# Tuning an antibody Fv against a LysR-type helix-turn-helix protein

The starting design is an antibody Fv whose heavy chain (HC) and light chain (LC) settle over helices and loops of an HTH LysR-type domain-containing protein from Chloroflexota. Nothing here is measured in a lab: the structures are predicted, and each effect is judged from the computed interface.

Target: MELRQLISFYHVARLRSVSKAARTLELGQPTVTTHLRKLEDEFDIVLFDRIKRPIQLTSEGSTLLELVTPVIQAVDTLKNPKRTTASAEDHS

Starting Fv: VH: EVKLVESGGGLVAPGGSLKLSCAASGFTVSSNNMSWVRQTPEKRLEWVAYINGILNLIYYPDTVKGRFTISRDNAKNTLYLQMSSLKSEDTAIYYCIRVGAPDQYWGQGTTLTVSS VL: DVLMTQTPLSLPVSLGDQASISCRSSQTLLDFYGDFRLEWYLQKPGQSPKLLIYRGSDRASGVPDRFSGSGSGTDFTLKISRVEAEDLGVYYCFQSLYFPRTFGGGTKLEIK

Numbering is sequential along each chain, and residues without an HC or LC prefix belong to the target.

HC Asn33, HC Tyr50 and HC Asn52 hydrogen-bond to the backbone of Phe43 and Asp44, where a helix gives way to a loop. LC Phe32 nestles against Val18, Phe48, Arg50 and Ile55, while LC Tyr33 lies along the helix spanning Thr33 to Glu40. Salt bridges reach Arg37, Glu40, Asp41 and Asp44.

Each variant is compared with the reference, the best design up to that point.

## LC Phe99Arg

Would you expect LC Phe99Arg to help this binder engage the target? Yes, it is predicted to help.

In CDR-L3, the phenylalanine only grazes the helical Glu60, whereas arginine forms a salt bridge with it. HC Tyr59 loses its hydrogen bond to Glu60, and CDR-L1 gains contacts with Arg50. Offering the carboxylate a positive partner probably explains the gain. This variant becomes the reference.

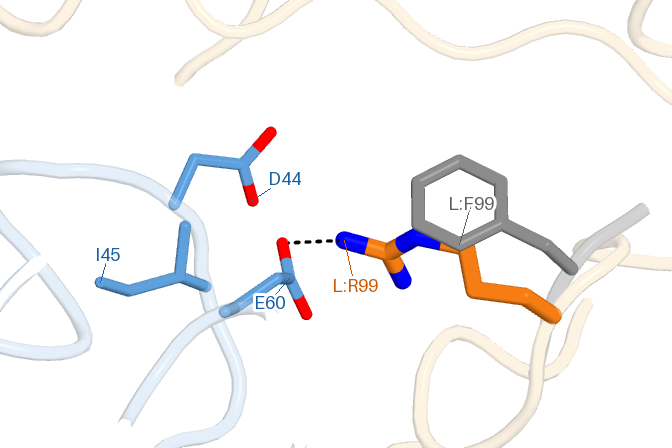
LC Phe99Arg near Asp44, Ile45 and Glu60, with the old side chain gray, the new one orange and target residues blue. The close-ups each come from a single predicted structure, whose polar contacts are dashed; the text counts only contacts that most of the models share.

## HC Leu57Asn

Would HC Leu57Asn help or hurt the interaction with the target? Hurt, according to the prediction.

In the reference, this CDR-H2 leucine rests against Thr63. The asparagine cannot be placed reliably, so any explanation is tentative, but a polar amide may be a poor substitute for nonpolar packing. Leucine stays.

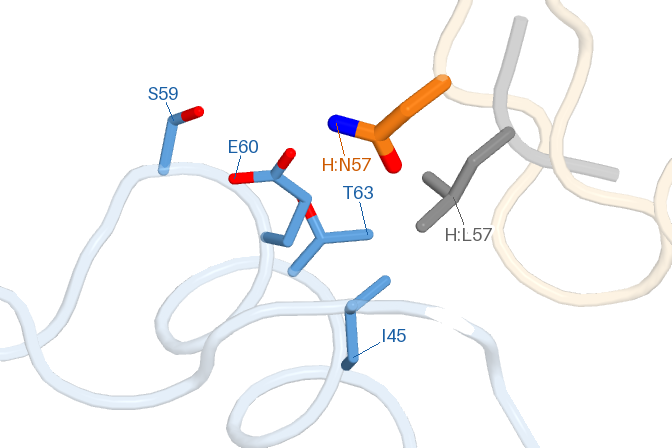
HC Leu57Asn beside Ile45, Ser59, Glu60 and Thr63.

## HC Asn32Ser/LC Leu30Glu

If we swap in HC Asn32Ser/LC Leu30Glu, does the binder hold onto the target any differently? Yes, it is expected to hold on better.

HC position 32, in CDR-H1, makes no lasting contact with either side chain. In CDR-L1, LC Leu30 packs against Arg50 and hydrogen-bonds to it through the backbone, while glutamate merely brushes it. LC Asp31 also loses a backbone hydrogen bond to Arg50. These contacts do not explain the gain, and neither mutation can take sole credit. Both enter the reference.

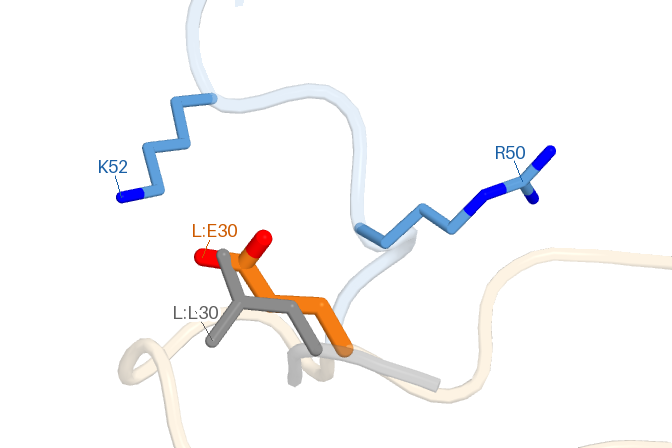
LC Leu30Glu near Arg50 and Lys52.

## HC Asn33Asp/HC Tyr50Asn

Would you expect HC Asn33Asp/HC Tyr50Asn to improve engagement? No, it is predicted to hinder it.

HC Asn33, in CDR-H1, now bonds to the Glu42 backbone and leans on Asp44. HC Tyr50, in CDR-H2, packs against Asp44 and bonds to its backbone and side chain. The new aspartate only skims Phe43 and Asp44, and the short asparagine makes no stable contact. Lost hydrogen bonds and added negative charge beside an acidic stretch could both contribute. The pair is dropped.

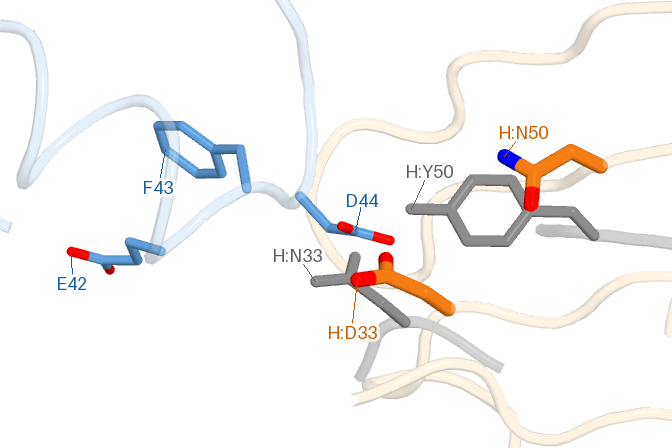
HC Asn33Asp/HC Tyr50Asn facing Glu42, Phe43 and Asp44.

## LC Tyr33His

Would LC Tyr33His help or hurt the interaction? Neither, really, in the model.

This CDR-L1 tyrosine covers Thr33, Leu36, Arg37 and Glu40. Histidine covers less and loses a backbone hydrogen bond to Arg37, but still packs against Leu36 and Arg37 and bonds to Glu40. A smaller polar ring seems sufficient. With nothing gained, tyrosine remains.

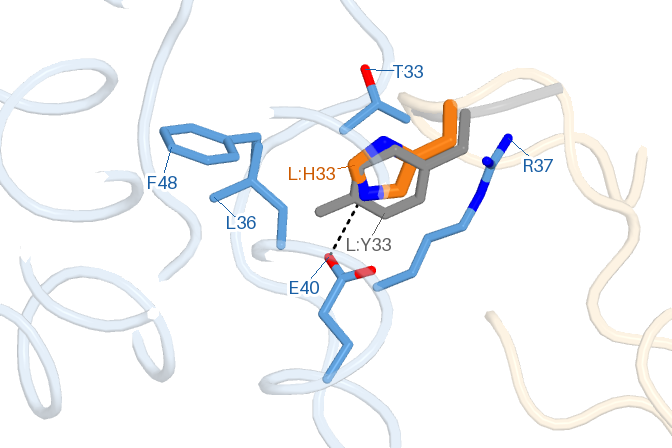
LC Tyr33His among Thr33, Leu36, Arg37, Glu40 and Phe48.

## HC Asn33His

With HC Asn33His swapped in, does the binder hold on any differently? Yes, its predicted hold improves.

Histidine keeps the hydrogen bond to the Glu42 backbone and the contact with Asp44, and adds packing against Phe43. HC Ile54 gains contact with Glu42, although HC Tyr50 loses its bond to the Asp44 backbone. The likely advantage is a ring that both donates a hydrogen bond and offers a broad surface. This variant is the new reference.

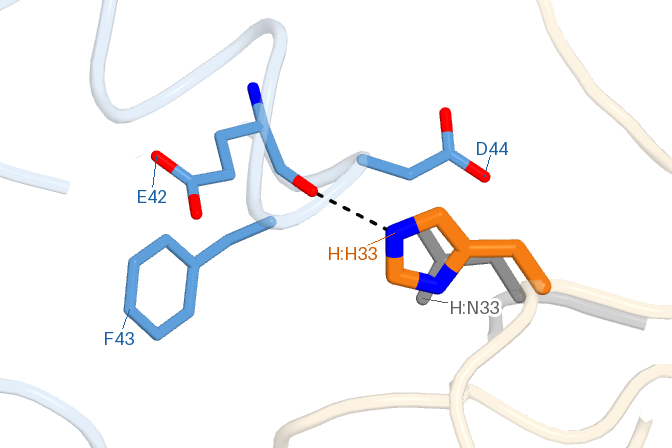
HC Asn33His beside Glu42, Phe43 and Asp44.

## LC Tyr33His/LC Tyr98Glu

Would you expect LC Tyr33His/LC Tyr98Glu to help the binder engage? No, predicted engagement seems unaffected.

Histidine preserves the tyrosine's hydrogen bonds and most of its packing. LC position 98, in CDR-L3, has no persistent target contact before or after, which may be why it tolerates a charge. LC Arg99 picks up a bond to the Asp44 backbone without evident benefit. Neither mutation is kept.

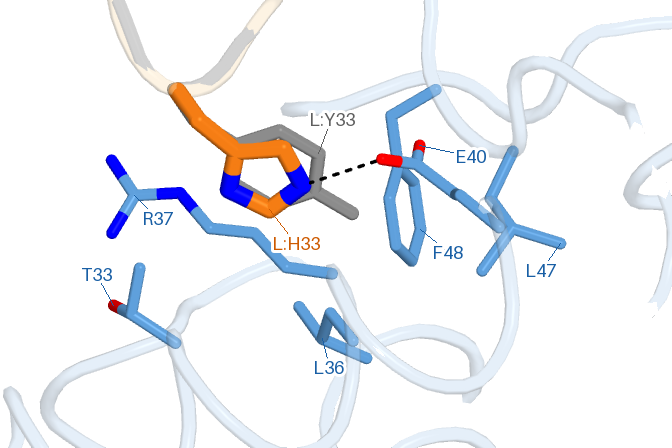
LC Tyr33His near Thr33, Leu36, Arg37 and Glu40.

## LC Glu30Val

Would LC Glu30Val help or hurt? Neither, as computed.

In the current reference, the glutamate lies against Arg50, and valine gives up that contact at no apparent cost. This suggests that a negative charge here is dispensable, and cautions against crediting it for the earlier double mutation's gain. Glutamate is retained.

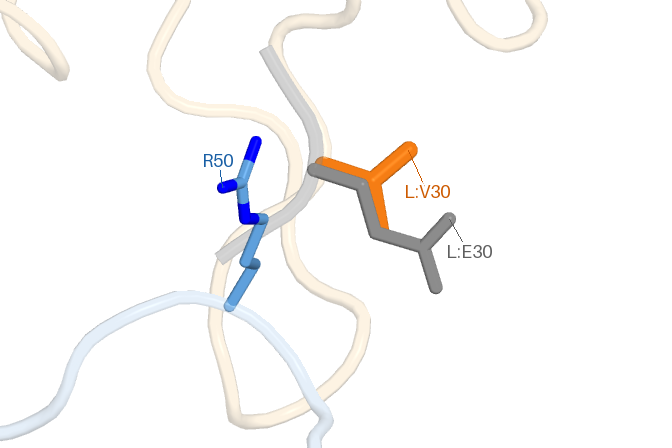
LC Glu30Val near Arg50.

## LC Tyr33His/LC Asp58Asn

If we swap in LC Tyr33His/LC Asp58Asn, does the hold change? Not really; it is predicted to be much as before.

Histidine again packs along the helix and keeps the bonds to Arg37 and Glu40. LC position 58, in CDR-L2, stays out of regular contact, so removing its charge probably matters little. The reference stands.

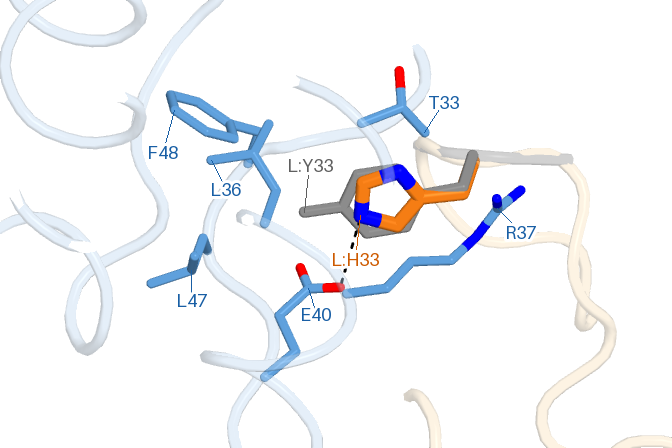
LC Tyr33His with Thr33, Leu36, Arg37, Glu40, Leu47 and Phe48.

## HC Gly100Leu

Would you expect HC Gly100Leu to help engagement? No, the model shows little difference.

This CDR-H3 glycine makes no consistent contact, and leucine just reaches Asp41. LC Arg99 also gains a bond to the Asp44 backbone. There seems to be room for bulk, but a carboxylate offers leucine little to pack against. Glycine stays.

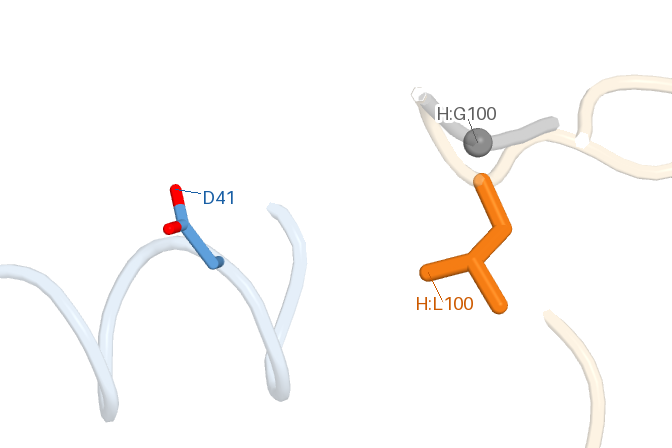
HC Gly100Leu near Asp41.

## LC Arg55Asn

Would LC Arg55Asn help or hurt the interaction? Neither, the prediction says.

The CDR-L2 arginine forms a salt bridge with Asp41, while asparagine has no dependable contact. The bridge apparently contributes little, perhaps because water competes well for both charges. The reference keeps arginine.

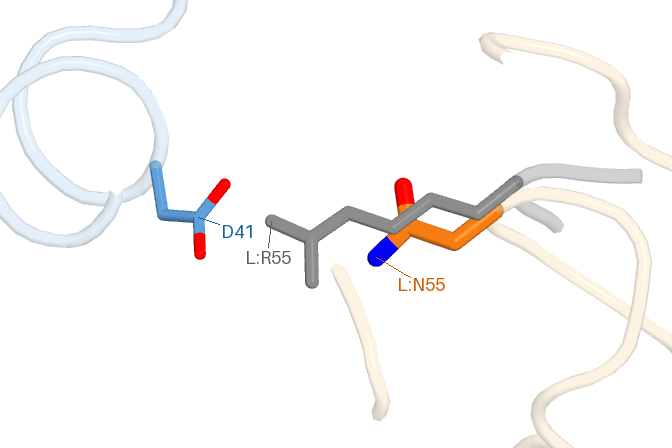
LC Arg55Asn opposite Asp41.

## HC His33Phe/LC Arg99Trp

With HC His33Phe/LC Arg99Trp, does the binder hold on any differently? Yes, its predicted hold is far weaker.

Phenylalanine packs against Glu42, Phe43 and Asp44 but cannot donate histidine's hydrogen bond. Tryptophan scarcely meets Glu60, so the salt bridge disappears, as does the bond from HC Tyr59. Aromatic bulk seems a poor replacement for these polar links, although the blame cannot be divided between the mutations. Both are discarded.

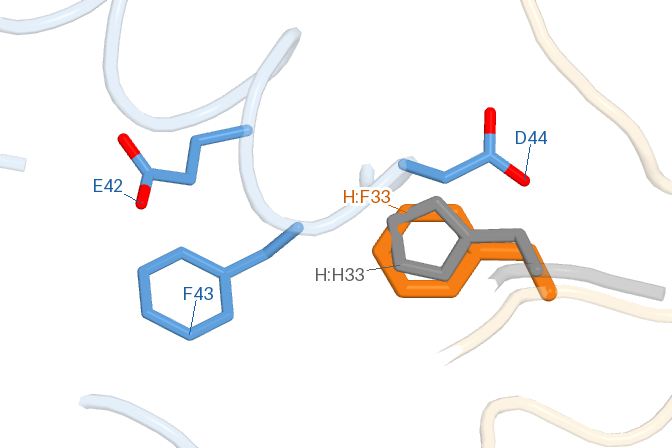
HC His33Phe beside Glu42, Phe43 and Asp44.

## LC Thr28Glu

Would you expect LC Thr28Glu to help the binder engage? No, computed engagement is about the same.

The CDR-L1 threonine has no sustained contact, and glutamate approaches Arg50 only lightly, forming no salt bridge. Having opposite charges nearby seems insufficient. Threonine remains.

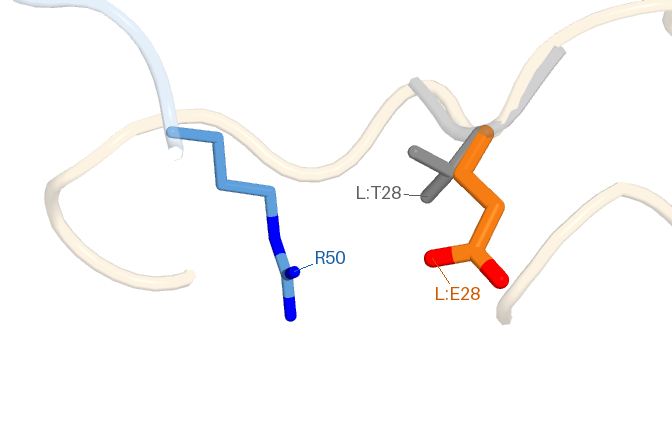
LC Thr28Glu near Arg50.

## LC Arg99Phe

Would LC Arg99Phe help or hurt? Hurt, by prediction.

Restoring phenylalanine removes the Glu60 salt bridge and leaves this position without a stable partner. New contacts elsewhere, including HC Leu57 against Glu60, do not compensate. This single reversal supports the inference that positive charge matters here. Arginine is kept.

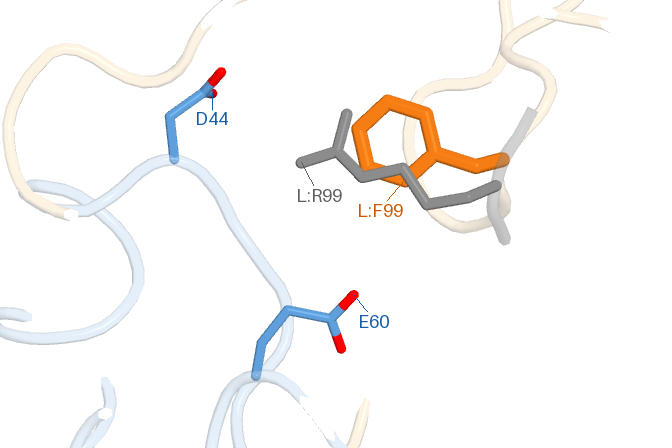
LC Arg99Phe near Asp44 and Glu60.

## HC Tyr50Met

If we swap in HC Tyr50Met, does the hold change? Yes, the binder is predicted to lose much of it.

Tyrosine both packs against Asp44 and hydrogen-bonds to it. Methionine, flexible and lacking a hydroxyl, makes only glancing contact, and LC Glu30 also slips off Arg50. As the earlier asparagine variant hinted, this site probably needs a donor with tyrosine's reach. Tyrosine stays.

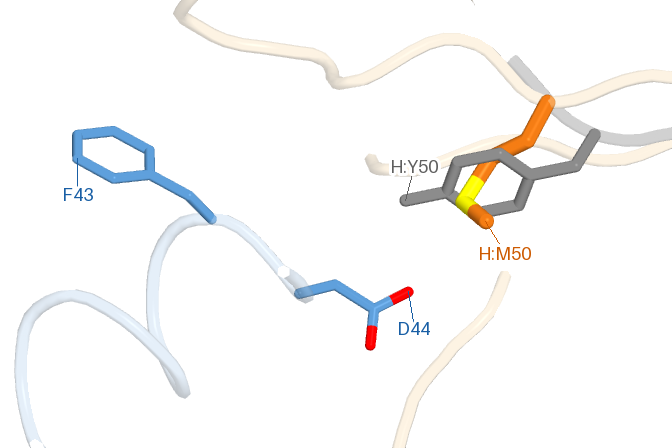
HC Tyr50Met beside Phe43 and Asp44.

## The best design and what the target wants

The best design carries HC Asn32Ser/HC Asn33His/LC Leu30Glu/LC Phe99Arg. Its predicted interface is far better than the starting one, though modelled with only moderate confidence.

Final Fv: VH: EVKLVESGGGLVAPGGSLKLSCAASGFTVSSSHMSWVRQTPEKRLEWVAYINGILNLIYYPDTVKGRFTISRDNAKNTLYLQMSSLKSEDTAIYYCIRVGAPDQYWGQGTTLTVSS VL: DVLMTQTPLSLPVSLGDQASISCRSSQTLEDFYGDFRLEWYLQKPGQSPKLLIYRGSDRASGVPDRFSGSGSGTDFTLKISRVEAEDLGVYYCFQSLYRPRTFGGGTKLEIK

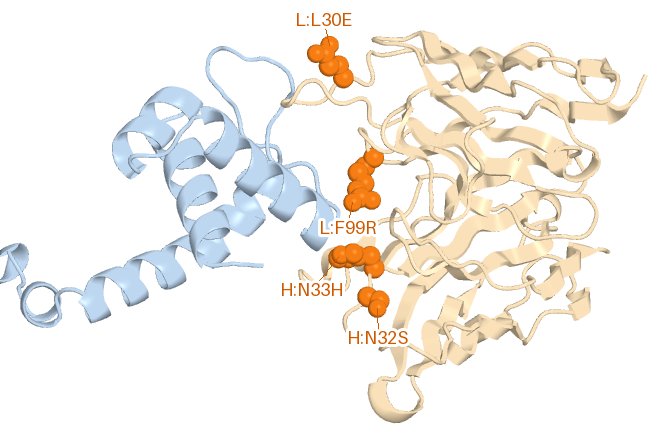
The whole final complex, with the target pale blue, the binder pale orange and side chains that differ from the start as orange spheres.

The predictions favor precise polar partners for the Glu42–Asp44 stretch and for Glu60: histidine at HC 33 to bond and pack, tyrosine at HC 50 to reach Asp44, and arginine at LC 99 to pair with Glu60. They also prefer leucine to asparagine at HC 57.

Either tyrosine or histidine serves at LC 33 along the helix. The nonpolar contacts of LC Phe32 and HC Leu55 persist, as does the salt bridge from LC Arg101 to Asp44, but their importance is untested. The substitutions tried at HC 100 and LC 28, 55, 58 and 98 change little, as does valine at LC 30.

What the predictions discourage is trading the Glu60 salt bridge for an aromatic ring, or removing the tyrosine that meets Asp44. More tentatively, since both appear only in double mutations, avoid an acidic or purely hydrophobic side chain at HC 33.